# Nanobody replacements against a DUF4440 domain-containing protein

Our target was a DUF4440 domain-containing protein from Rhodobacterales: MALSGIEKLNVWQKAFSTGDTSEVANMLDEDYVFESTEGNNETKSEVLGWVAEGGHSIGDFKIYHEDDNVICGRHSYKQEGEPEWQVMFFARFENNKCKFWKVHGGVKN

Our starting nanobody, numbered sequentially along its chain, was: DVQLQASGGGSVQAGGSLRLSCVASQNIFSTESVGWYRQVPGSQRERVALIAQEYIEYAGSVEGRFTISRDNAKNSIYLQMNNLKPEDSAVYYCRAALYRTYWGQGTQVTVSS

Structure prediction before any mutation:
């Protein structure tokens, strides 16, 4: 059963906050690519590696568009001892697996 | 695949100055949270200074004495350390992070009384 865009963001939130990457790993295709604000690409194993460190959170979700293959929206991003960030994102899905996730972030007011 | 290289450490007398540099192999300092950390043996690393876009923060113990700066054209950040004290002696590390964390190899700062 396909997850909604908000449910997909909650899968990420659980992984960021706890370091338990099992659910997010099931959501990601083996050829998954994450693209940072600077345009640097990271593989599935690299992303799961730093997500597993835990201690991060995302919130304030807003979905601007979703269909069977694409979600885009925004969320906040927090890490202890850091200012809060606002993040815009675009993600592509194929066969209910995430193939690509692009973010662009900035420090929130 | 991103490499950070820290340099500029050394030995100085108390009251002296040093300037640390950290160079990244790719453009990551322009939007990432970037900073300097220090560690003495047996302790956890402590954050000394942070830049996140236009937000700047210092540890209270160094405020007024240390200045962090960024030169995006050179993929570099710097730490100007003035009025150094023996308790500033440590290995200093540069760090960049928003999601993935990158650490430089440390550079030793030793301040003699």
């Amino acid at each position: 059963m396909a997850l909604s865009g908000i449910e997909k963001l909650n899968v990420w939130q659980k992984a960021f906050s706890t370091g338990d990457t099992s659910e997010v790993a099931n959501m990601l295709d083996e050829d998954y690519v994450f693209e940072s604000t600077e345009g640097n690409n990271e593989t599935k194993s690299e992303v799961l590696g730093w997500v597993a460190e835990g201690g991060h959170s995302i919130g304030d979700f807003k979905i601007y568009h979703e269909d069977d293959n694409v979600i885009c929206g925004r969320h906040s991003y927090k890490q202890e001892g850091e200012p809060e960030w606002q993040v815009m994102f675009f993600a592509r899905f194929e066969n209910n697996k995430c193939k690509f996730w692009k973010v662009h972030g900035g420090v929130k007011n | 695949d991103v490499q950070l290289q820290a340099s500029g450490g050394g030995s100085v007398q108390a009251g002296g100055s040093l300037r640390l540099s950290c160079v990244a192999s790719q453009n990551i300092f322009s939007t990432e949270s970037v900073g300097w950390y220090r560690q003495v043996p047996g302790s956890q690393r402590e954050r000394v200074a942070l830049i996140a876009q236009e937000y700047i923060e210092y540890a209270g113990s160094v405020e007024g004495r240390f200045t962090i700066s960024r030169d995006n054209a050179k993929n570099s950040i710097y730490l100007q350390m003035n009025n150094l004290k023996p308790e500033d002696s440590a290995v200093y590390y540069c760090r960049a992070a928003l999601y993935r964390t990158y650490w430089g190899q440390g550079t030793q700062v030793t301040v003699s009384s």

Every structure and binding effect here was inferred by computation, not observed.

## 1. E32→R/L50→Y

With the starting nanobody as the baseline, E32→R/L50→Y raised predicted affinity. In CDR1, our glutamate had sat beside target E38, negative against negative, and arginine turned that into a salt bridge. In CDR2, leucine had only grazed target E82 and P83, whereas tyrosine packed against both and hydrogen-bonded to E82. Either could have helped, and we carried both forward.

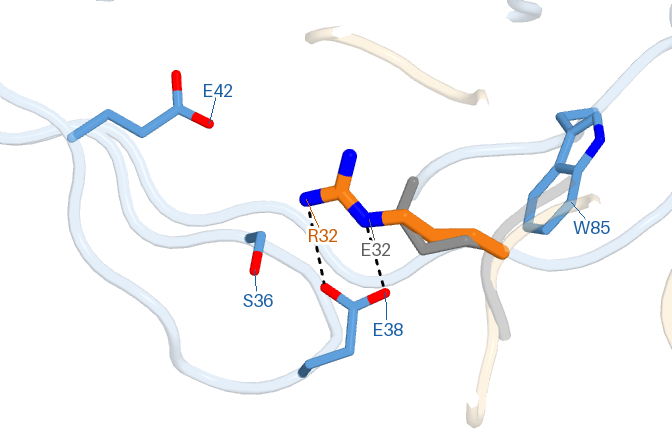
E32→R with target S36, E38, E42 and W85; close-ups show the old side chain in gray, the new in orange and the target in blue. Each close-up shows one of several predicted models, with close polar atoms joined by dashes; the text goes by what most predictions agree on, which may be fewer bonds.

## 2. E57→Y/Y99→I

The bottom line on E57→Y/Y99→I was improved predicted binding. Position 57 in CDR2 made no lasting contact either way. In CDR3, isoleucine kept tyrosine's contacts with target W50 and Y77, traded F34 and V103 for F16 and H56, and moved its backbone hydrogen bond from Y77 to H56. A compact hydrophobe may have suited this aromatic pocket, though it was not tested alone. The pair became our baseline.

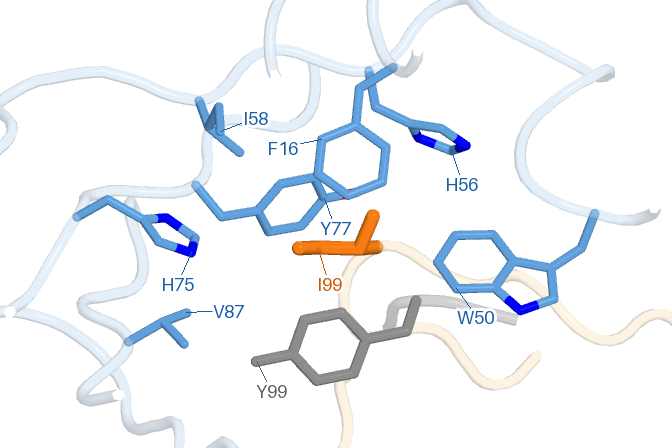
Y99→I with target F16, W50, H56 and Y77.

## 3. T31→S/I99→T

The T31→S/I99→T mutant was expected to bind far less avidly than the baseline. Serine in CDR1 kept the hydrogen bond to target E38 but stopped packing against it. Threonine at 99 still leaned on target W50 but no longer packed against F16, H56 or Y77, suggesting it was too small and polar. We kept neither.

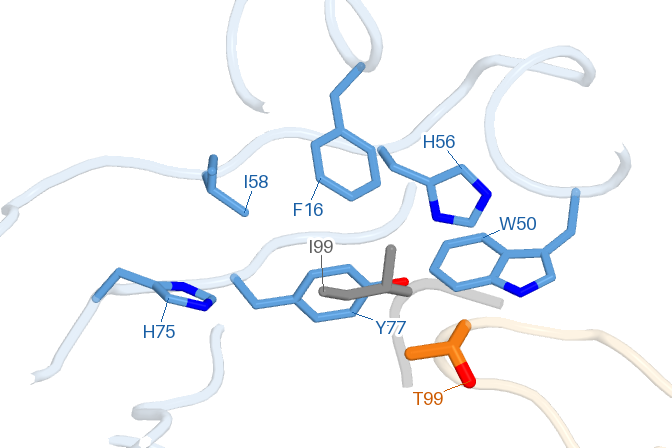
I99→T with target F16, W50, H56 and Y77.

## 4. N27→H/Y102→F

N27→H/Y102→F left predicted affinity about at baseline. In CDR1, asparagine had brushed target E38 and N40, and histidine brushed only E38. In CDR3, phenylalanine lost tyrosine's glancing contact with target E42. Little had apparently been at stake, and the baseline stayed.

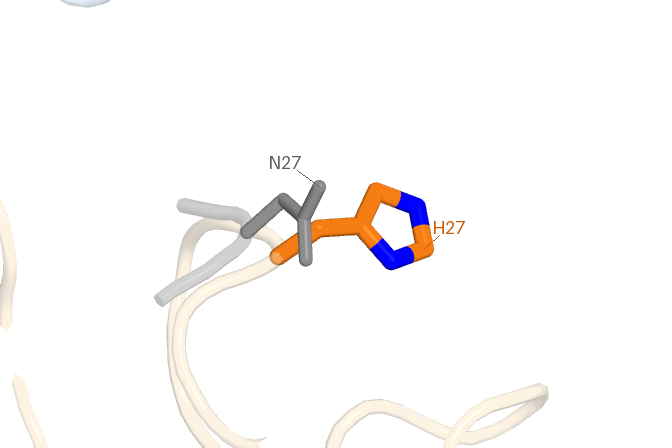
N27→H, with no target residue close enough to draw.

## 5. I99→D

For I99→D, the verdict was far poorer predicted binding. Isoleucine had nestled among target F16, W50, H56 and Y77, but with aspartate the nanobody could not be placed reliably. Burying a charge among those rings was probably too costly, so isoleucine stayed.

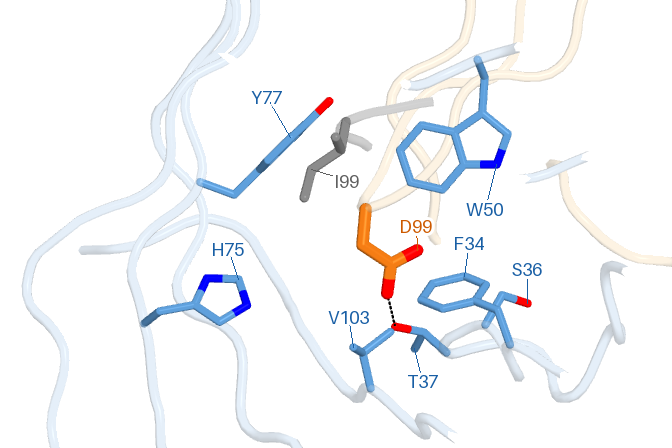
I99→D with target F34, W50, H75 and Y77.

## 6. Y50→L

The Y50→L mutant was expected to bind about as well as the baseline. Leucine lost tyrosine's hydrogen bond to the target G81 backbone and packed only against E82, while our A52 picked up target W85. We kept tyrosine, but its dispensability suggested that R32 had driven the first mutant's gain.

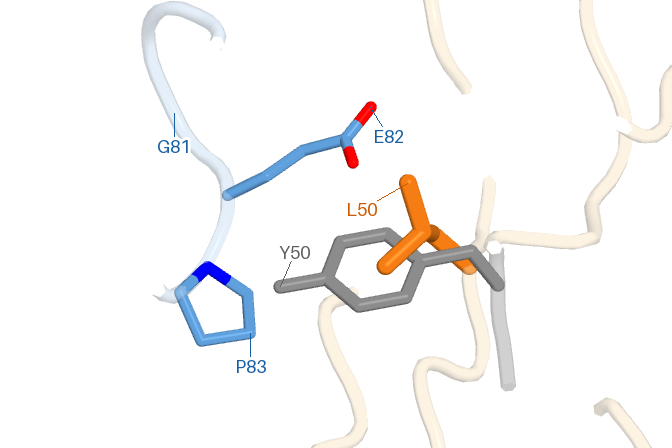
Y50→L with target G81, E82 and P83.

## 7. N27→H/I28→S

Against the baseline, N27→H/I28→S lowered predicted affinity sharply. Our I28 had packed against target E38, and the mutant had no dependable binding position. Since H27 had been tolerated in mutant 4, suspicion fell on losing isoleucine, whose bulk may have supported CDR1. We dropped both.

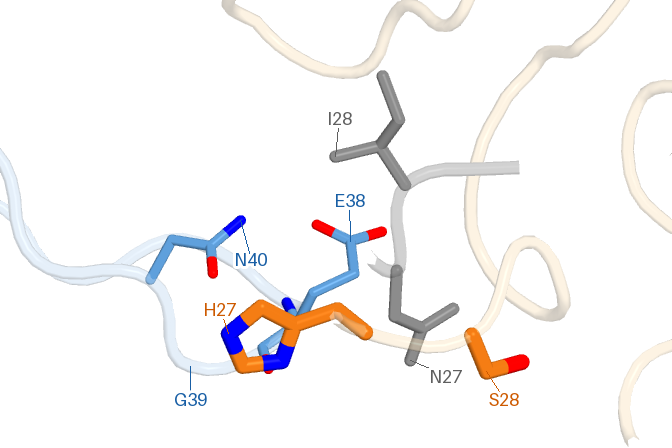
N27→H/I28→S with target E38, G39 and N40.

## 8. Y102→K

Y102→K came down to much poorer predicted binding. Tyrosine had only skimmed target E42, and a positive charge might have complemented that acid, yet no convincing complex emerged. The contacts did not explain this, and tyrosine stayed.

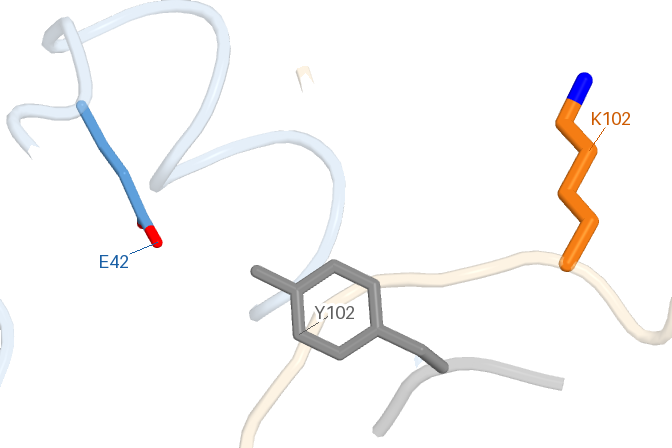
Y102→K with target E42, the mutant laid onto the earlier design's pose.

## 9. N27→R/R32→Y

The N27→R/R32→Y mutant was predicted to bind far less avidly than the baseline, and its placement was uncertain. Our N27 had been marginal, but R32 had formed the salt bridge to target E38, which neutral tyrosine could not supply. That was the likelier cause, although the pair could not settle it. Neither was kept.

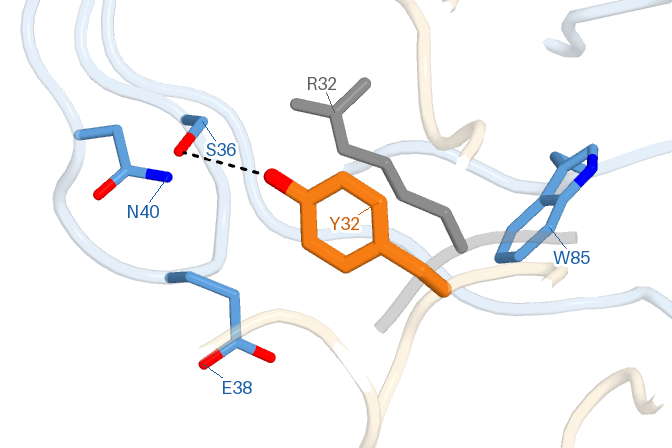
R32→Y with target S36, E38, N40 and W85.

## 10. T31→S

T31→S raised predicted affinity over the baseline. Serine packed against target T37 and E38 without threonine's hydrogen bond to E38. Nearby, our N27 gained packing on target E38 and a backbone hydrogen bond to N40, while our Q26 lost its bond to N40. Removing a methyl group may have let CDR1 settle differently. We adopted serine, and this result pointed to I99→T as the trouble in mutant 3.

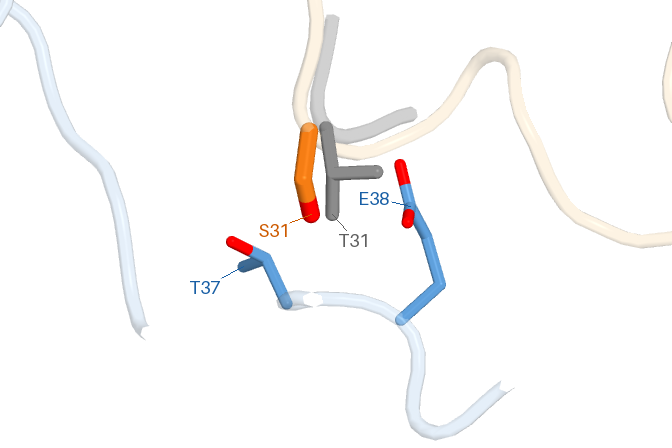
T31→S with target T37 and E38.

## 11. Y50→I/Y102→F

The upshot of Y50→I/Y102→F was poorer predicted binding. Isoleucine gave up tyrosine's hold on target G81 and P83 and hardly reached E82, while phenylalanine again made no lasting contact. Both L50 and F102 had been tolerated before, so isoleucine's branching near the backbone may have fitted badly. The baseline stayed.

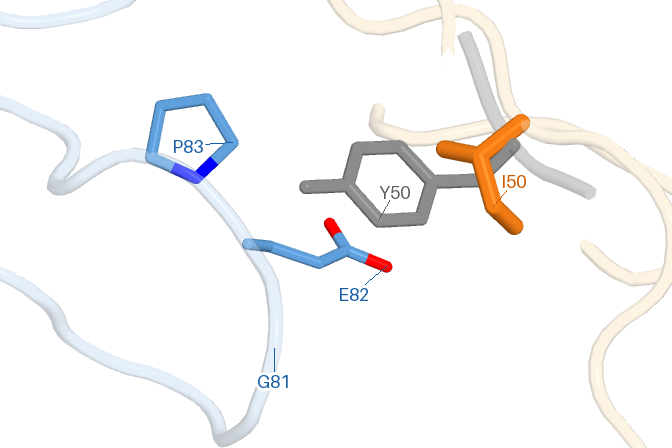
Y50→I with target G81, E82 and P83.

## 12. R32→Q/L98→W

The R32→Q/L98→W mutant was expected to bind far less avidly than the baseline, with no trustworthy pose. Glutamine removed the charge facing target E38. In CDR3, tryptophan may have been too bulky where leucine had fitted against target Y77 and W85. We could not apportion the loss, and kept neither.

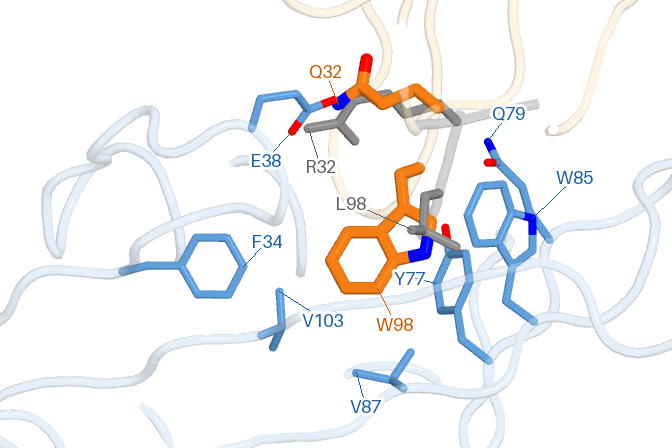
R32→Q/L98→W with target E38, Y77, Q79 and W85.

## 13. Y55→F/Y102→M

Y55→F/Y102→M held predicted affinity near baseline. In CDR2, phenylalanine packed against target P83 and V107 as tyrosine had, so the hydroxyl seemed unnecessary. Methionine made no lasting contact, and our R100 stopped packing against target E42 at no evident cost. The baseline was unchanged.

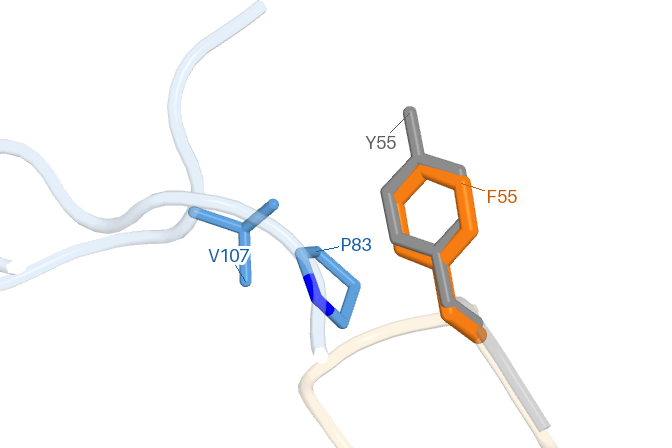
Y55→F with target P83 and V107.

## 14. N27→T/R100→K

The bottom line on N27→T/R100→K was far poorer predicted binding. Threonine kept the backbone hydrogen bond to target N40 but lost packing on E38. In CDR3, lysine kept arginine's salt bridge to target E42 and its contact with W50, losing only packing on E42. Such modest changes did not explain so large a drop. We discarded both.

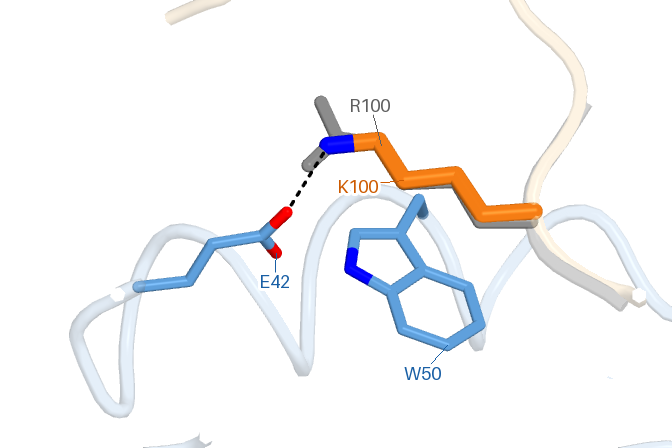
R100→K with target E42 and W50.

## 15. R100→S

The R100→S mutant was predicted to bind much less avidly than the baseline. Serine still touched target W50 but lost the salt bridge and packing with E42, and CDR1's contacts shifted too. This lone replacement suggested that arginine's reach and charge mattered, so arginine stayed.

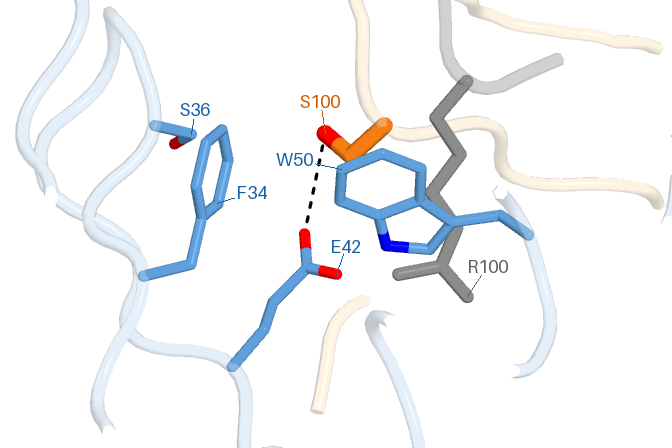
R100→S with target F34, S36, E42 and W50.

## 16. R32→Y

Relative to the baseline, R32→Y lowered predicted affinity steeply. Arginine had both packed against target E38 and paired with its charge, and tyrosine left no credible pose. This replacement alone could therefore have accounted for mutant 9. We retained arginine.

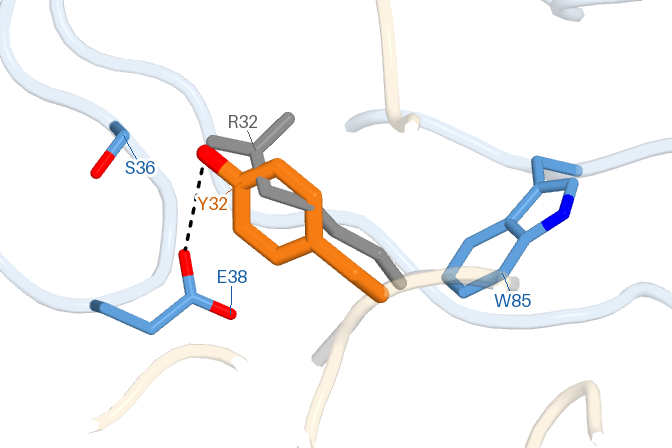
R32→Y with target S36, E38 and W85.

## 17. A52→P/Y55→H

For A52→P/Y55→H, the verdict was far poorer predicted binding, with no reliable placement. Both original residues had rested on target P83, and our Y55 on target V107 too. Proline may have distorted CDR2, or histidine may have been too polar for that patch. Neither went forward.

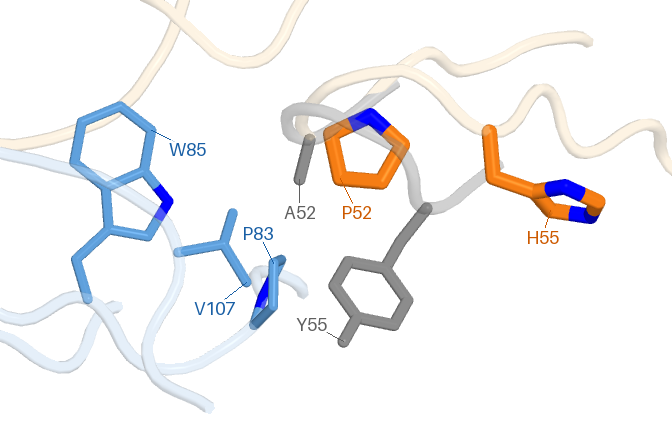
A52→P/Y55→H with target P83, W85 and V107.

## 18. S30→A/Y50→H

The S30→A/Y50→H mutant was expected to bind far less avidly than the baseline. Alanine lost serine's faint contact with target E38, histidine only grazed target G81 and E82, and our N27 let go of target E38 and N40. Since leucine had been tolerated at 50, losing tyrosine's contacts seemed insufficient; histidine's polarity or a disturbed CDR1 may have contributed. We kept neither.

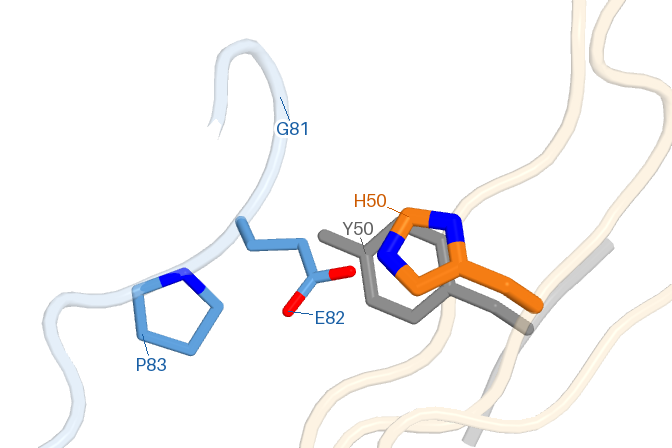
Y50→H with target G81, E82 and P83.

## What this target wanted

Our best design was mutant 10, carrying T31→S/E32→R/L50→Y/E57→Y/Y99→I. It had a confidently modelled interface and was predicted to bind far better than the start.

Its sequence was: DVQLQASGGGSVQAGGSLRLSCVASQNIFSSRSVGWYRQVPGSQRERVAYIAQEYIYYAGSVEGRFTISRDNAKNSIYLQMNNLKPEDSAVYYCRAALIRTYWGQGTQVTVSS

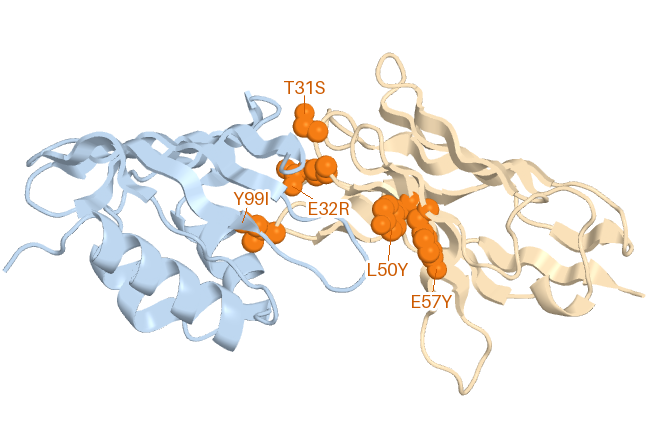
The whole final complex, target in pale blue and binder in pale orange, with side chains that differ from the start as orange spheres.

The predictions favored arginines facing the target's acids, our R32 at target E38 and our R100 at target E42, along with our I99 in the pocket of target F16, W50, H56, I58 and Y77. In CDR1, they preferred serine to threonine at 31 and appeared to need isoleucine at 28.

Around that core, they accepted tyrosine or leucine at our position 50, beside target E82, and tyrosine or phenylalanine at our 55, on target P83 and V107. Our L98 lay against target Y77 and W85, and our untested R95 formed a salt bridge with target E82.

They disfavored polar or charged residues at our 99, tyrosine at 32 and serine at 100, and, less certainly because these came in pairs, isoleucine or histidine at 50. Nor did they reward positive charge everywhere on this acidic surface: lysine at our peripheral position 102 was predicted to be very costly.